The target is an FHA domain-containing protein from Verrucomicrobiota.

Target sequence: MKLEERTARLVLICDRDDLVAHKLRNVTTIGRASLNHIVIDDPRVSAQHAIIARSADSYRLQDLHSTNGTRVNGRPVKEVELKDGDKILFGSVAAVFAGSCRVG

Starting nanobody, numbered sequentially along the chain: QVQLVESGGGMVQPGGSLRLSCAASGFTSSNAILSWVRRAPGKGPEWVSSIIVPNDRILYADSVKGRFTISRDNAKNTLYLQMNSLKPEDTALYYCAKQHLGNKDADDDWGQGTQVTVSS

This is the structural model for those sequences.
């Protein structure tokens, strides 16, 4: 059985507009600690800040009770389904959810 | 080499319960995500629940919160999913998975799955 197909990406906006795209897995951890799949080296990001999990044909973000919270399109969230182009703040660090990518 | 073998699936009526087990061999429990993922007929994989090792933070999909409980037994190298108040929508092939933490491109380890069927 094939459990992976086209995958979404999380695009971080780091270091004064540097863009770093990260491929999302079935479960992707995000946080300051070096053991996360996506490491955000910023003191306002919790060591384990959030996860993004694939749910059927979509991706859902869950905040892991982070210190400074997670916002999606300006709204604080505990859990939300992500849509292509959603703007995310992990604490104060900006990212964009990019849905299925045709050419990597 | 990590090998994962699921068991405990079967047929049950709506409202019933099942406990799934995932036995691991060659498995280390440090710095991993241990997960249950299900695939219903004709649908893509759906994440159900995870434990993030070593701090044992537990996470659930909204669709199973309050009904399913993930746990693990380190001494037995076994991951569990207790499924209560089962619904026809829970019918699926249930896989356990181990995912490495860190910024590695290591492949995830997956079992072969155990079938859960909920019907009258």
């Amino acid at each position: 059985m094939k459990l992976e197909e086209r995958t979404a990406r999380l695009v971080l906006i780091c270091d004064r507009d540097d863009l770093v795209a990260h491929k999302l897995r079935n479960v992707t951890t995000i946080g300051r600690a070096s053991l996360n799949h996506i490491v955000i080296d910023d003191p306002r990001v919790s060591a384990q800040h959030a996860i993004i999990a694939r749910s059927a044909d979509s991706y859902r973000l869950q905040d892991l009770h982070s210190t400074n919270g997670t916002r999606v399109n300006g709204r604080p969230v505990k859990e939300v389904e992500l849509k292509d182009g959603d703007k995310i703040l992990f604490g104060s660090v900006a990212a964009v959810f990019a849905g299925s990518c045709r050419v990597g | 080499q990590v090998q994962l073998v699921e068991s405990g699936g079967g047929m049950v009526q709506p409202g019933g319960s099942l406990r799934l087990s995932c036995a691991a061999s060659g498995f280390t429990s440090s710095n991993a995500i241990l997960s249950w993922v299900r695939r219903a007929p004709g649908k893509g994989p759906e994440w159900v629940s995870s434990i993030i090792v070593p701090n044992d933070r537990i996470l659930y999909a909204d669709s199973v919160k309050g009904r399913f409980t993930i746990s693990r037994d380190n001494a037995k190298n076994t991951l569990y999913l207790q499924m209560n108040s089962l619904k026809p929508e829970d019918t699926a092939l249930y896989y356990c998975a181990k995912q490495h933490l860190g910024n590695k491109d290591a492949d995830d380890d997956w079992g072969q799955g155990t079938q859960v069927t909920v019907s009258s």

All structures and outcomes here are computed predictions, not measurements from an assay.

The first step makes the replacement D108N in the binder's CDR3. As a result, predicted affinity decreases sharply. D108 forms a salt bridge with target R25, and with asparagine in its place the binder has no dependable pose. Asparagine keeps roughly the shape of aspartate but lacks its charge, which suggests that the charge is what matters opposite this arginine. The starting design remains the running best.

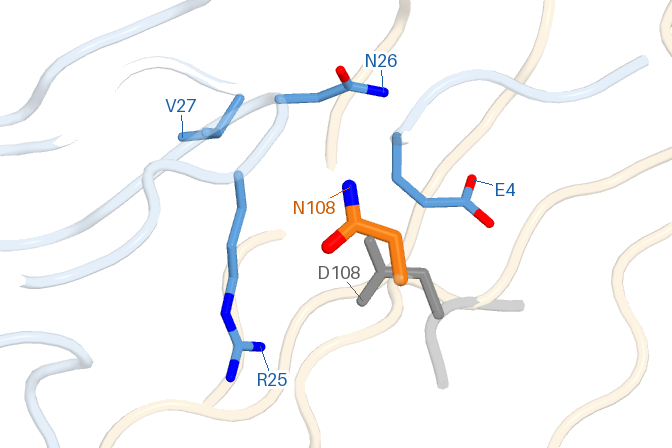
D108N near target E4, R25, N26 and V27, with the old side chain in gray, the new one in orange and target residues in blue. These views use one predicted model apiece and draw its polar contacts as dashes; a bond that most other predictions lack is treated as absent in the text.

The model's output for L59R/L101V is severely impaired binding to the target. In the running best, L59 of CDR2 rests against target I51 and L64, while L101 of CDR3 meets target L35. The variant cannot be placed with confidence. A charged arginine probably suits the first hydrophobic patch poorly, and a shorter valine may not reach the second, but the two effects cannot be separated.

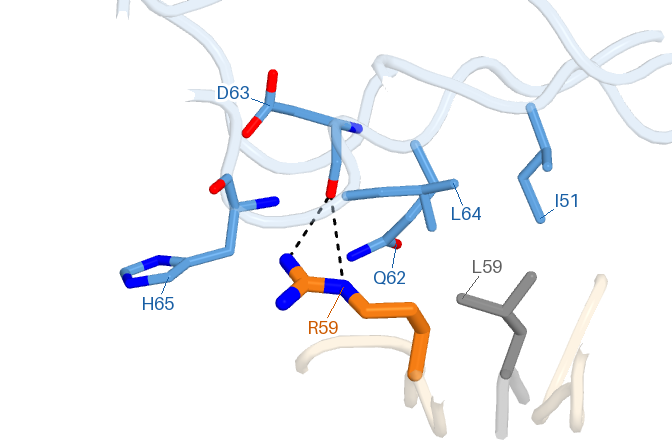
L59R beside target I51, Q62 and L64.

D108W is predicted to strongly disfavor complex formation. Tryptophan cannot reproduce the salt bridge to target R25, and no reliable complex emerges. An aromatic ring can stack against arginine in some settings, but here it appears to be no substitute for a carboxylate.

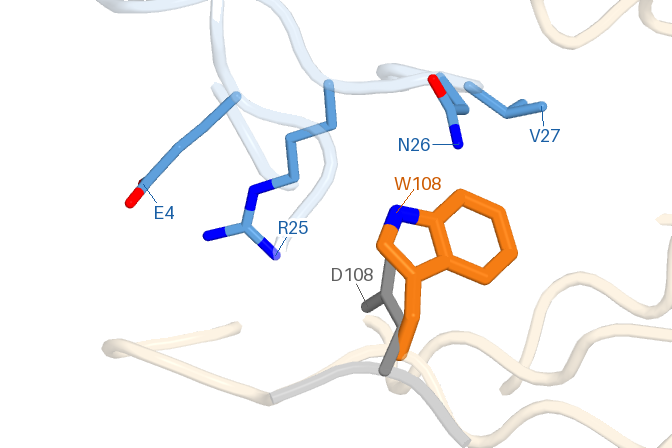
D108W with target E4, R25, N26 and V27.

Placing N55K/Q99V in the nanobody gives what is expected to be a far poorer binder than the running best. N55 in CDR2 hydrogen bonds to target Q48. Q99 in CDR3 lies against target V27 and hydrogen bonds to its backbone. The variant's pose is uncertain. Valine has no side-chain group for such a bond, and lysine changes both reach and charge, so either replacement could be responsible.

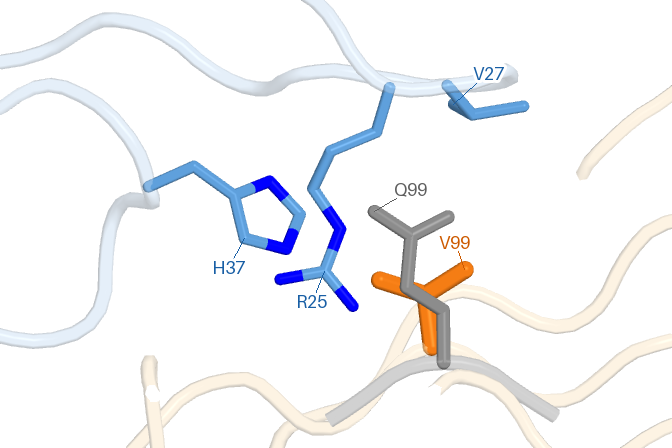
Q99V near target R25, V27 and H37.

With P54A/G102L installed, the nanobody is predicted to be a superior binder. P54 in CDR2 has no consistent target contact, and A54 only grazes target L35. In CDR3, G102 shares a backbone-to-backbone hydrogen bond with that same leucine, whereas L102 packs against it. Binder L101 gains contacts with target N36 and H37. Meanwhile, binder P45 and Y95 leave target L3 and M1, respectively, and binder K65 loses its salt bridge to target E79.

Better hydrophobic cover of the target's L35 loop plausibly outweighs these losses, though neither replacement can be credited alone. Both are carried forward in the new running best.

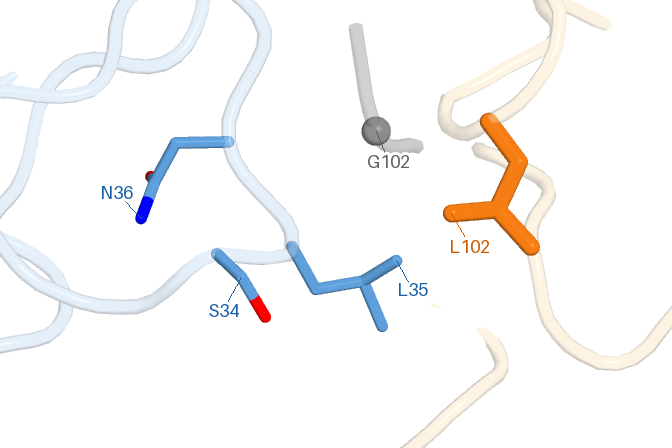
G102L beside target S34, L35 and N36.

After the replacement L101I in CDR3, predicted affinity holds. Leucine contacts target L35, N36 and H37, while isoleucine keeps L35 and N36 but lets go of H37. A hydrophobic side chain of the same size seems to serve about as well despite its different branching. With no clear gain, the running best keeps L101.

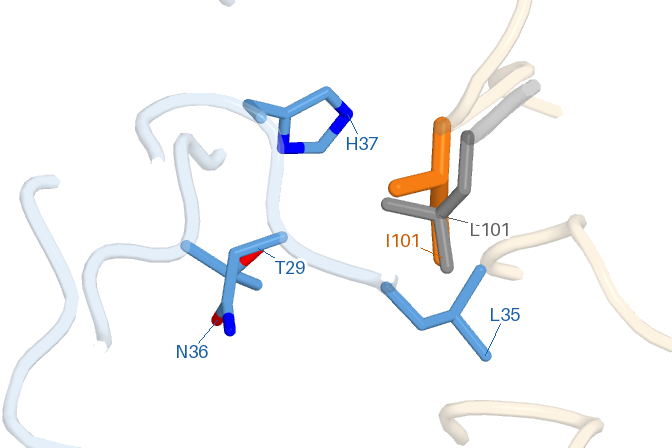
L101I among target T29, L35, N36 and H37.

For I58L in CDR2, the model reports improved binding to the target. Neither side chain makes a lasting contact with the target, although a salt bridge appears elsewhere, between binder R39 and target E5. The local contacts do not explain the gain, which may be indirect. I58L joins P54A/G102L in the running best.

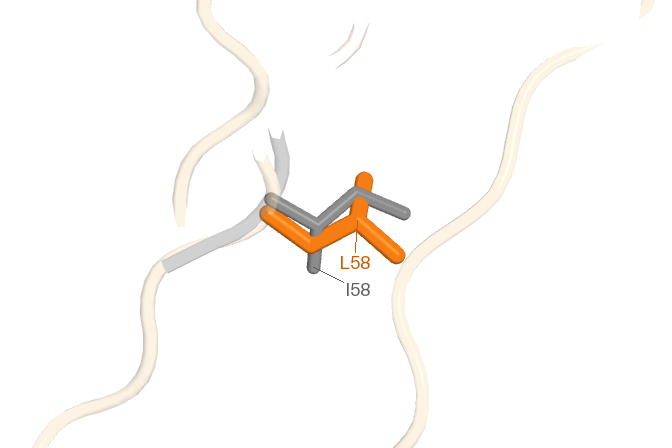
I58L, with no target residue close enough to be drawn.

S35A/L101D is expected to weigh heavily against complex formation. Binder S35 in CDR1 brushes target V27, a contact that alanine does not maintain. D101 only skims target L35, where leucine lay against L35, N36 and H37. Binder R57 gains contact with target Q48, but binder N31 loses target L35, and the bridge from binder R39 to target E5 disappears. A charge beside the target's leucine is a plausible cause, though S35A may contribute.

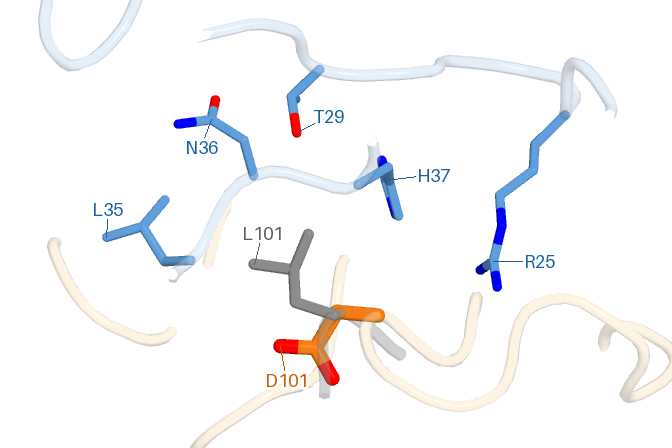
L101D near target L35, N36 and H37.

S50D in CDR2 yields a much poorer predicted binder than the running best. The serine makes only glancing contact with target V27, and the aspartate variant finds no convincing pose. A lightly touching residue can still occupy a sensitive spot: the likely difficulty is fitting a larger, charged group beside a nonpolar valine.

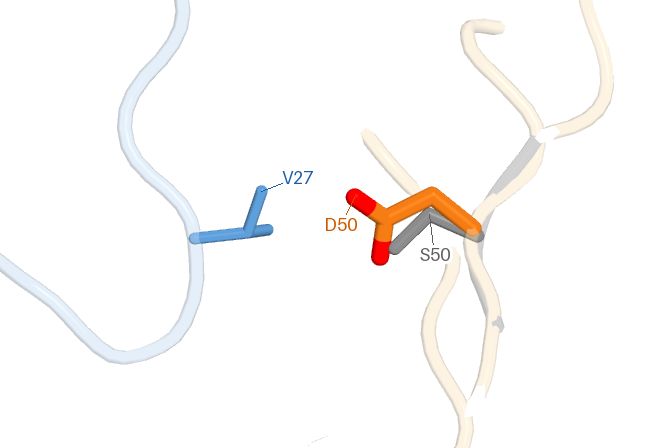
S50D near target V27, with the variant laid onto the earlier design's pose.

With D107W installed in CDR3, the nanobody is expected to prove a markedly inferior binder. D107 has no regular partner on the target, whereas tryptophan leans on target E4, and binder D62 gains a salt bridge to target R60. However, binder V37 and P45 lose their packing on target N26 and R54, respectively, and binder R39 parts from target E5. The bulky ring may make its new contact at the cost of shifting the framework.

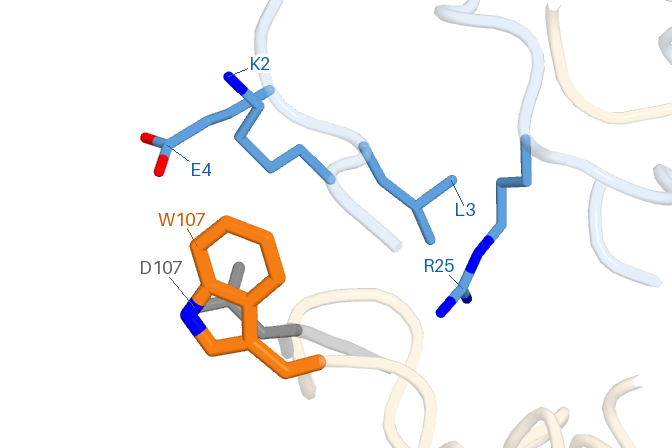
D107W beside target K2, L3, E4 and R25.

As a result of S50F, computed affinity falls steeply. The light contact between this CDR2 serine and target V27 gives way to a complex with no trustworthy pose. Phenylalanine is chemically compatible with valine, yet it fares badly, as aspartate does. Together the two variants suggest that there is room here only for a small side chain.

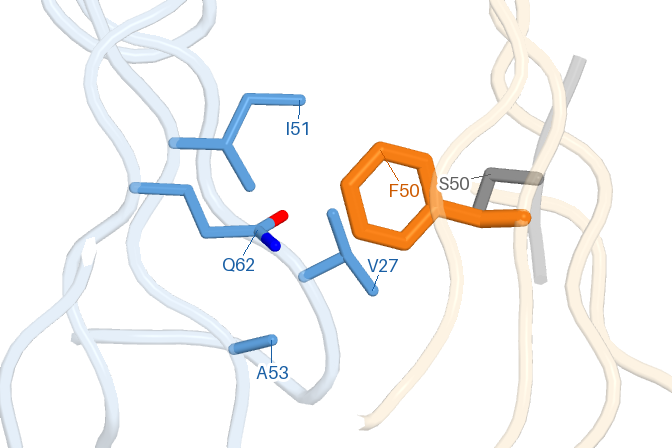
S50F with target V27, I51, A53 and Q62.

The modelled outcome of Q99Y is greatly impaired binding. In the running best, this CDR3 glutamine hydrogen bonds to the backbone of target V27, and with tyrosine the binder's placement becomes unreliable. Tyrosine can form hydrogen bonds, but its rigid ring probably cannot put a donor where the amide does. A need for that bond would also fit the earlier variant containing Q99V.

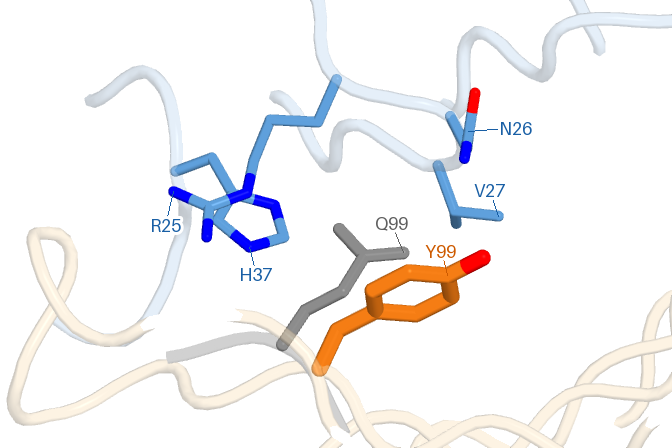
Q99Y near target R25, N26, V27 and H37.

I33T/A106W is predicted to disfavor complex formation by a wide margin. In CDR1, I33 rests on target T29, whereas T33 contacts and hydrogen bonds to target H37. In CDR3, A106 scarcely reaches target R25, whereas W106 bonds to it through the binder backbone and also presses on target H37. Binder N31 and L102 both lose target L35, and binder R39 loses target E5. The new contacts may come at the expense of the packing around L35, but neither replacement is tested alone.

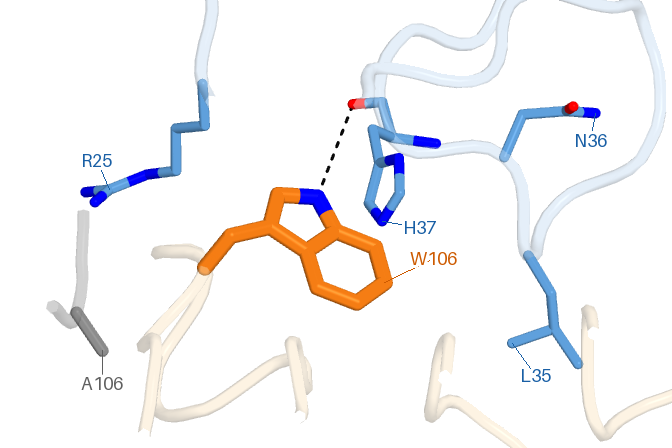
A106W near target R25, L35, N36 and H37, with the old binder laid onto the new pose.

L101Q/D108Y in CDR3 is expected to make a far weaker binder than the running best. The step removes both the leucine that covers target L35, N36 and H37 and the aspartate that pairs with target R25, and no well-defined pose remains. Earlier replacements of D108 suggest that losing its charge could be enough, so little can be concluded about glutamine at 101.

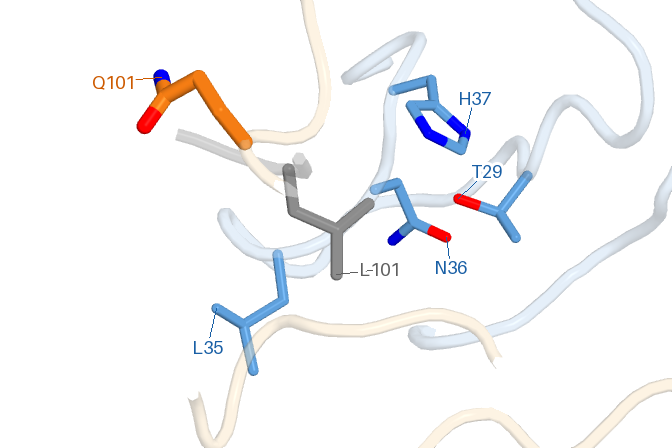
L101Q among target T29, L35, N36 and H37.

With K104S/D108W in place, the design is predicted to be a greatly inferior binder. K104 in CDR3 lies along target H37, hydrogen bonds to the backbone of target N36, and uses its own backbone to bond to target R25. The variant has no credible pose. Because D108W is already very damaging alone, this step does not reveal the cost of the serine.

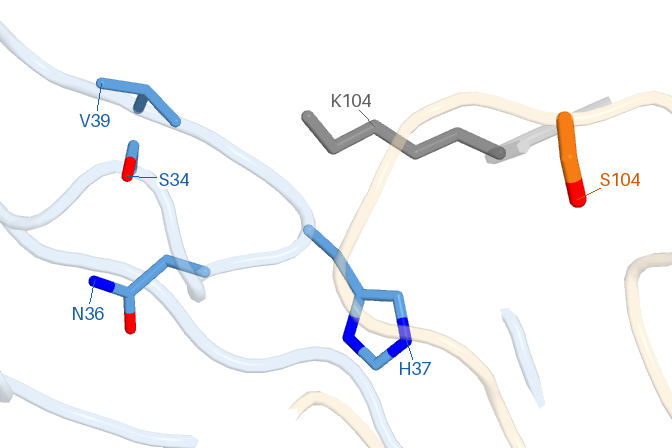
K104S beside target S34, N36, H37 and V39.

As a result of K104P, predicted affinity decreases. Proline makes only marginal contact with target R25, giving up the lysine's hydrogen bonds and its packing on target H37. The bridge from binder R39 to target E5 also goes. Proline lacks both a long charged side chain and a backbone NH, and it restricts loop shape, any of which could explain the decline.

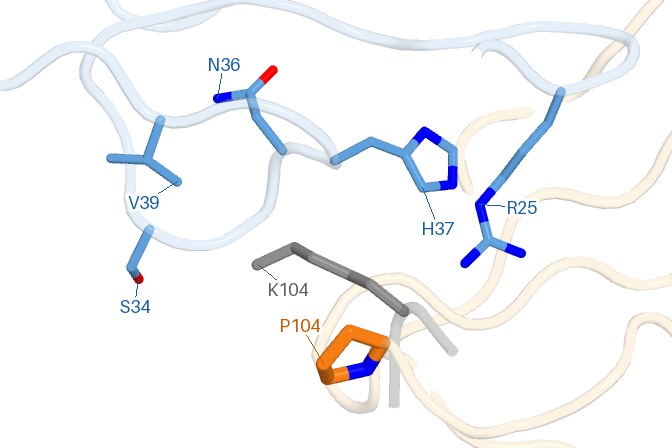
K104P near target R25, S34, N36 and H37.

For I33L in CDR1, the model predicts improved binding to the target. Isoleucine contacts target T29, while leucine spans both V27 and T29 on that strand. Binder I52 gains contact with target Q48, and binder K104 adds a hydrogen bond to the backbone of target S34. Binder P45 takes over from binder V37 against target N26. Moving the branch point outward probably lets the side chain fit the strand better. The bridge from binder R39 to target E5 is lost here too, so it appears dispensable. I33L is kept.

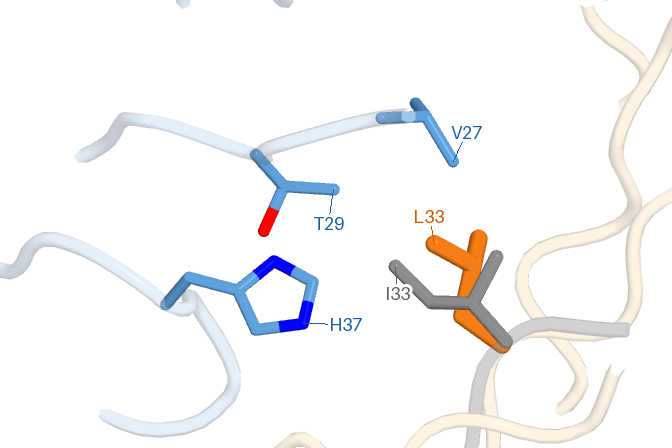
I33L beside target V27, T29 and H37.

The best design overall carries I33L/P54A/I58L/G102L. Its predicted binding is far better than that of the start, and its interface is modelled with confidence.

Final sequence: QVQLVESGGGMVQPGGSLRLSCAASGFTSSNALLSWVRRAPGKGPEWVSSIIVANDRLLYADSVKGRFTISRDNAKNTLYLQMNSLKPEDTALYYCAKQHLLNKDADDDWGQGTQVTVSS

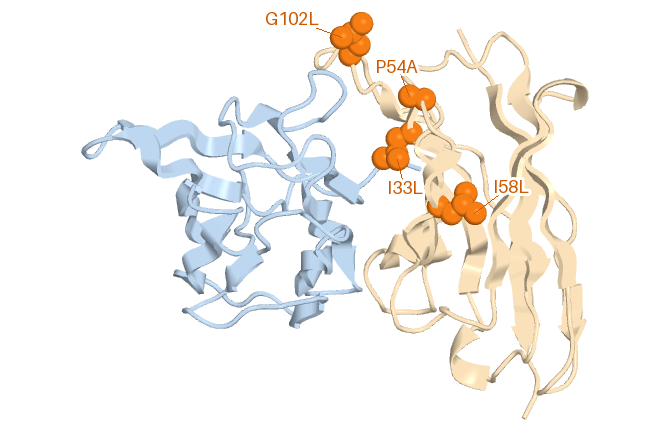
The whole final complex, with the target in pale blue, the binder in pale orange and the side chains of I33L/P54A/I58L/G102L as orange spheres.

The predictions favor a binder that covers the target's L35 to H37 loop with aliphatic side chains: leucine or isoleucine at binder position 101, and leucine at 102, tested only together with A54. They prefer leucine to isoleucine at 33, against target V27 and T29, and also at 58, for reasons the contacts leave unclear. Binder W47 and L59 supply further hydrophobic contact around target V27, I51, A53 and L64, although no step isolates their contributions.

Among polar positions, the clearest preference is for a negative charge at binder 108, opposite target R25. The predictions also favor glutamine at 99 and lysine at 104, both of which hydrogen bond to the target backbone. They argue against a charged or bulky residue at 50, tryptophan at 107 and proline at 104. Less certainly, since the evidence comes from paired replacements, they also disfavor charges at the hydrophobic positions 59 and 101.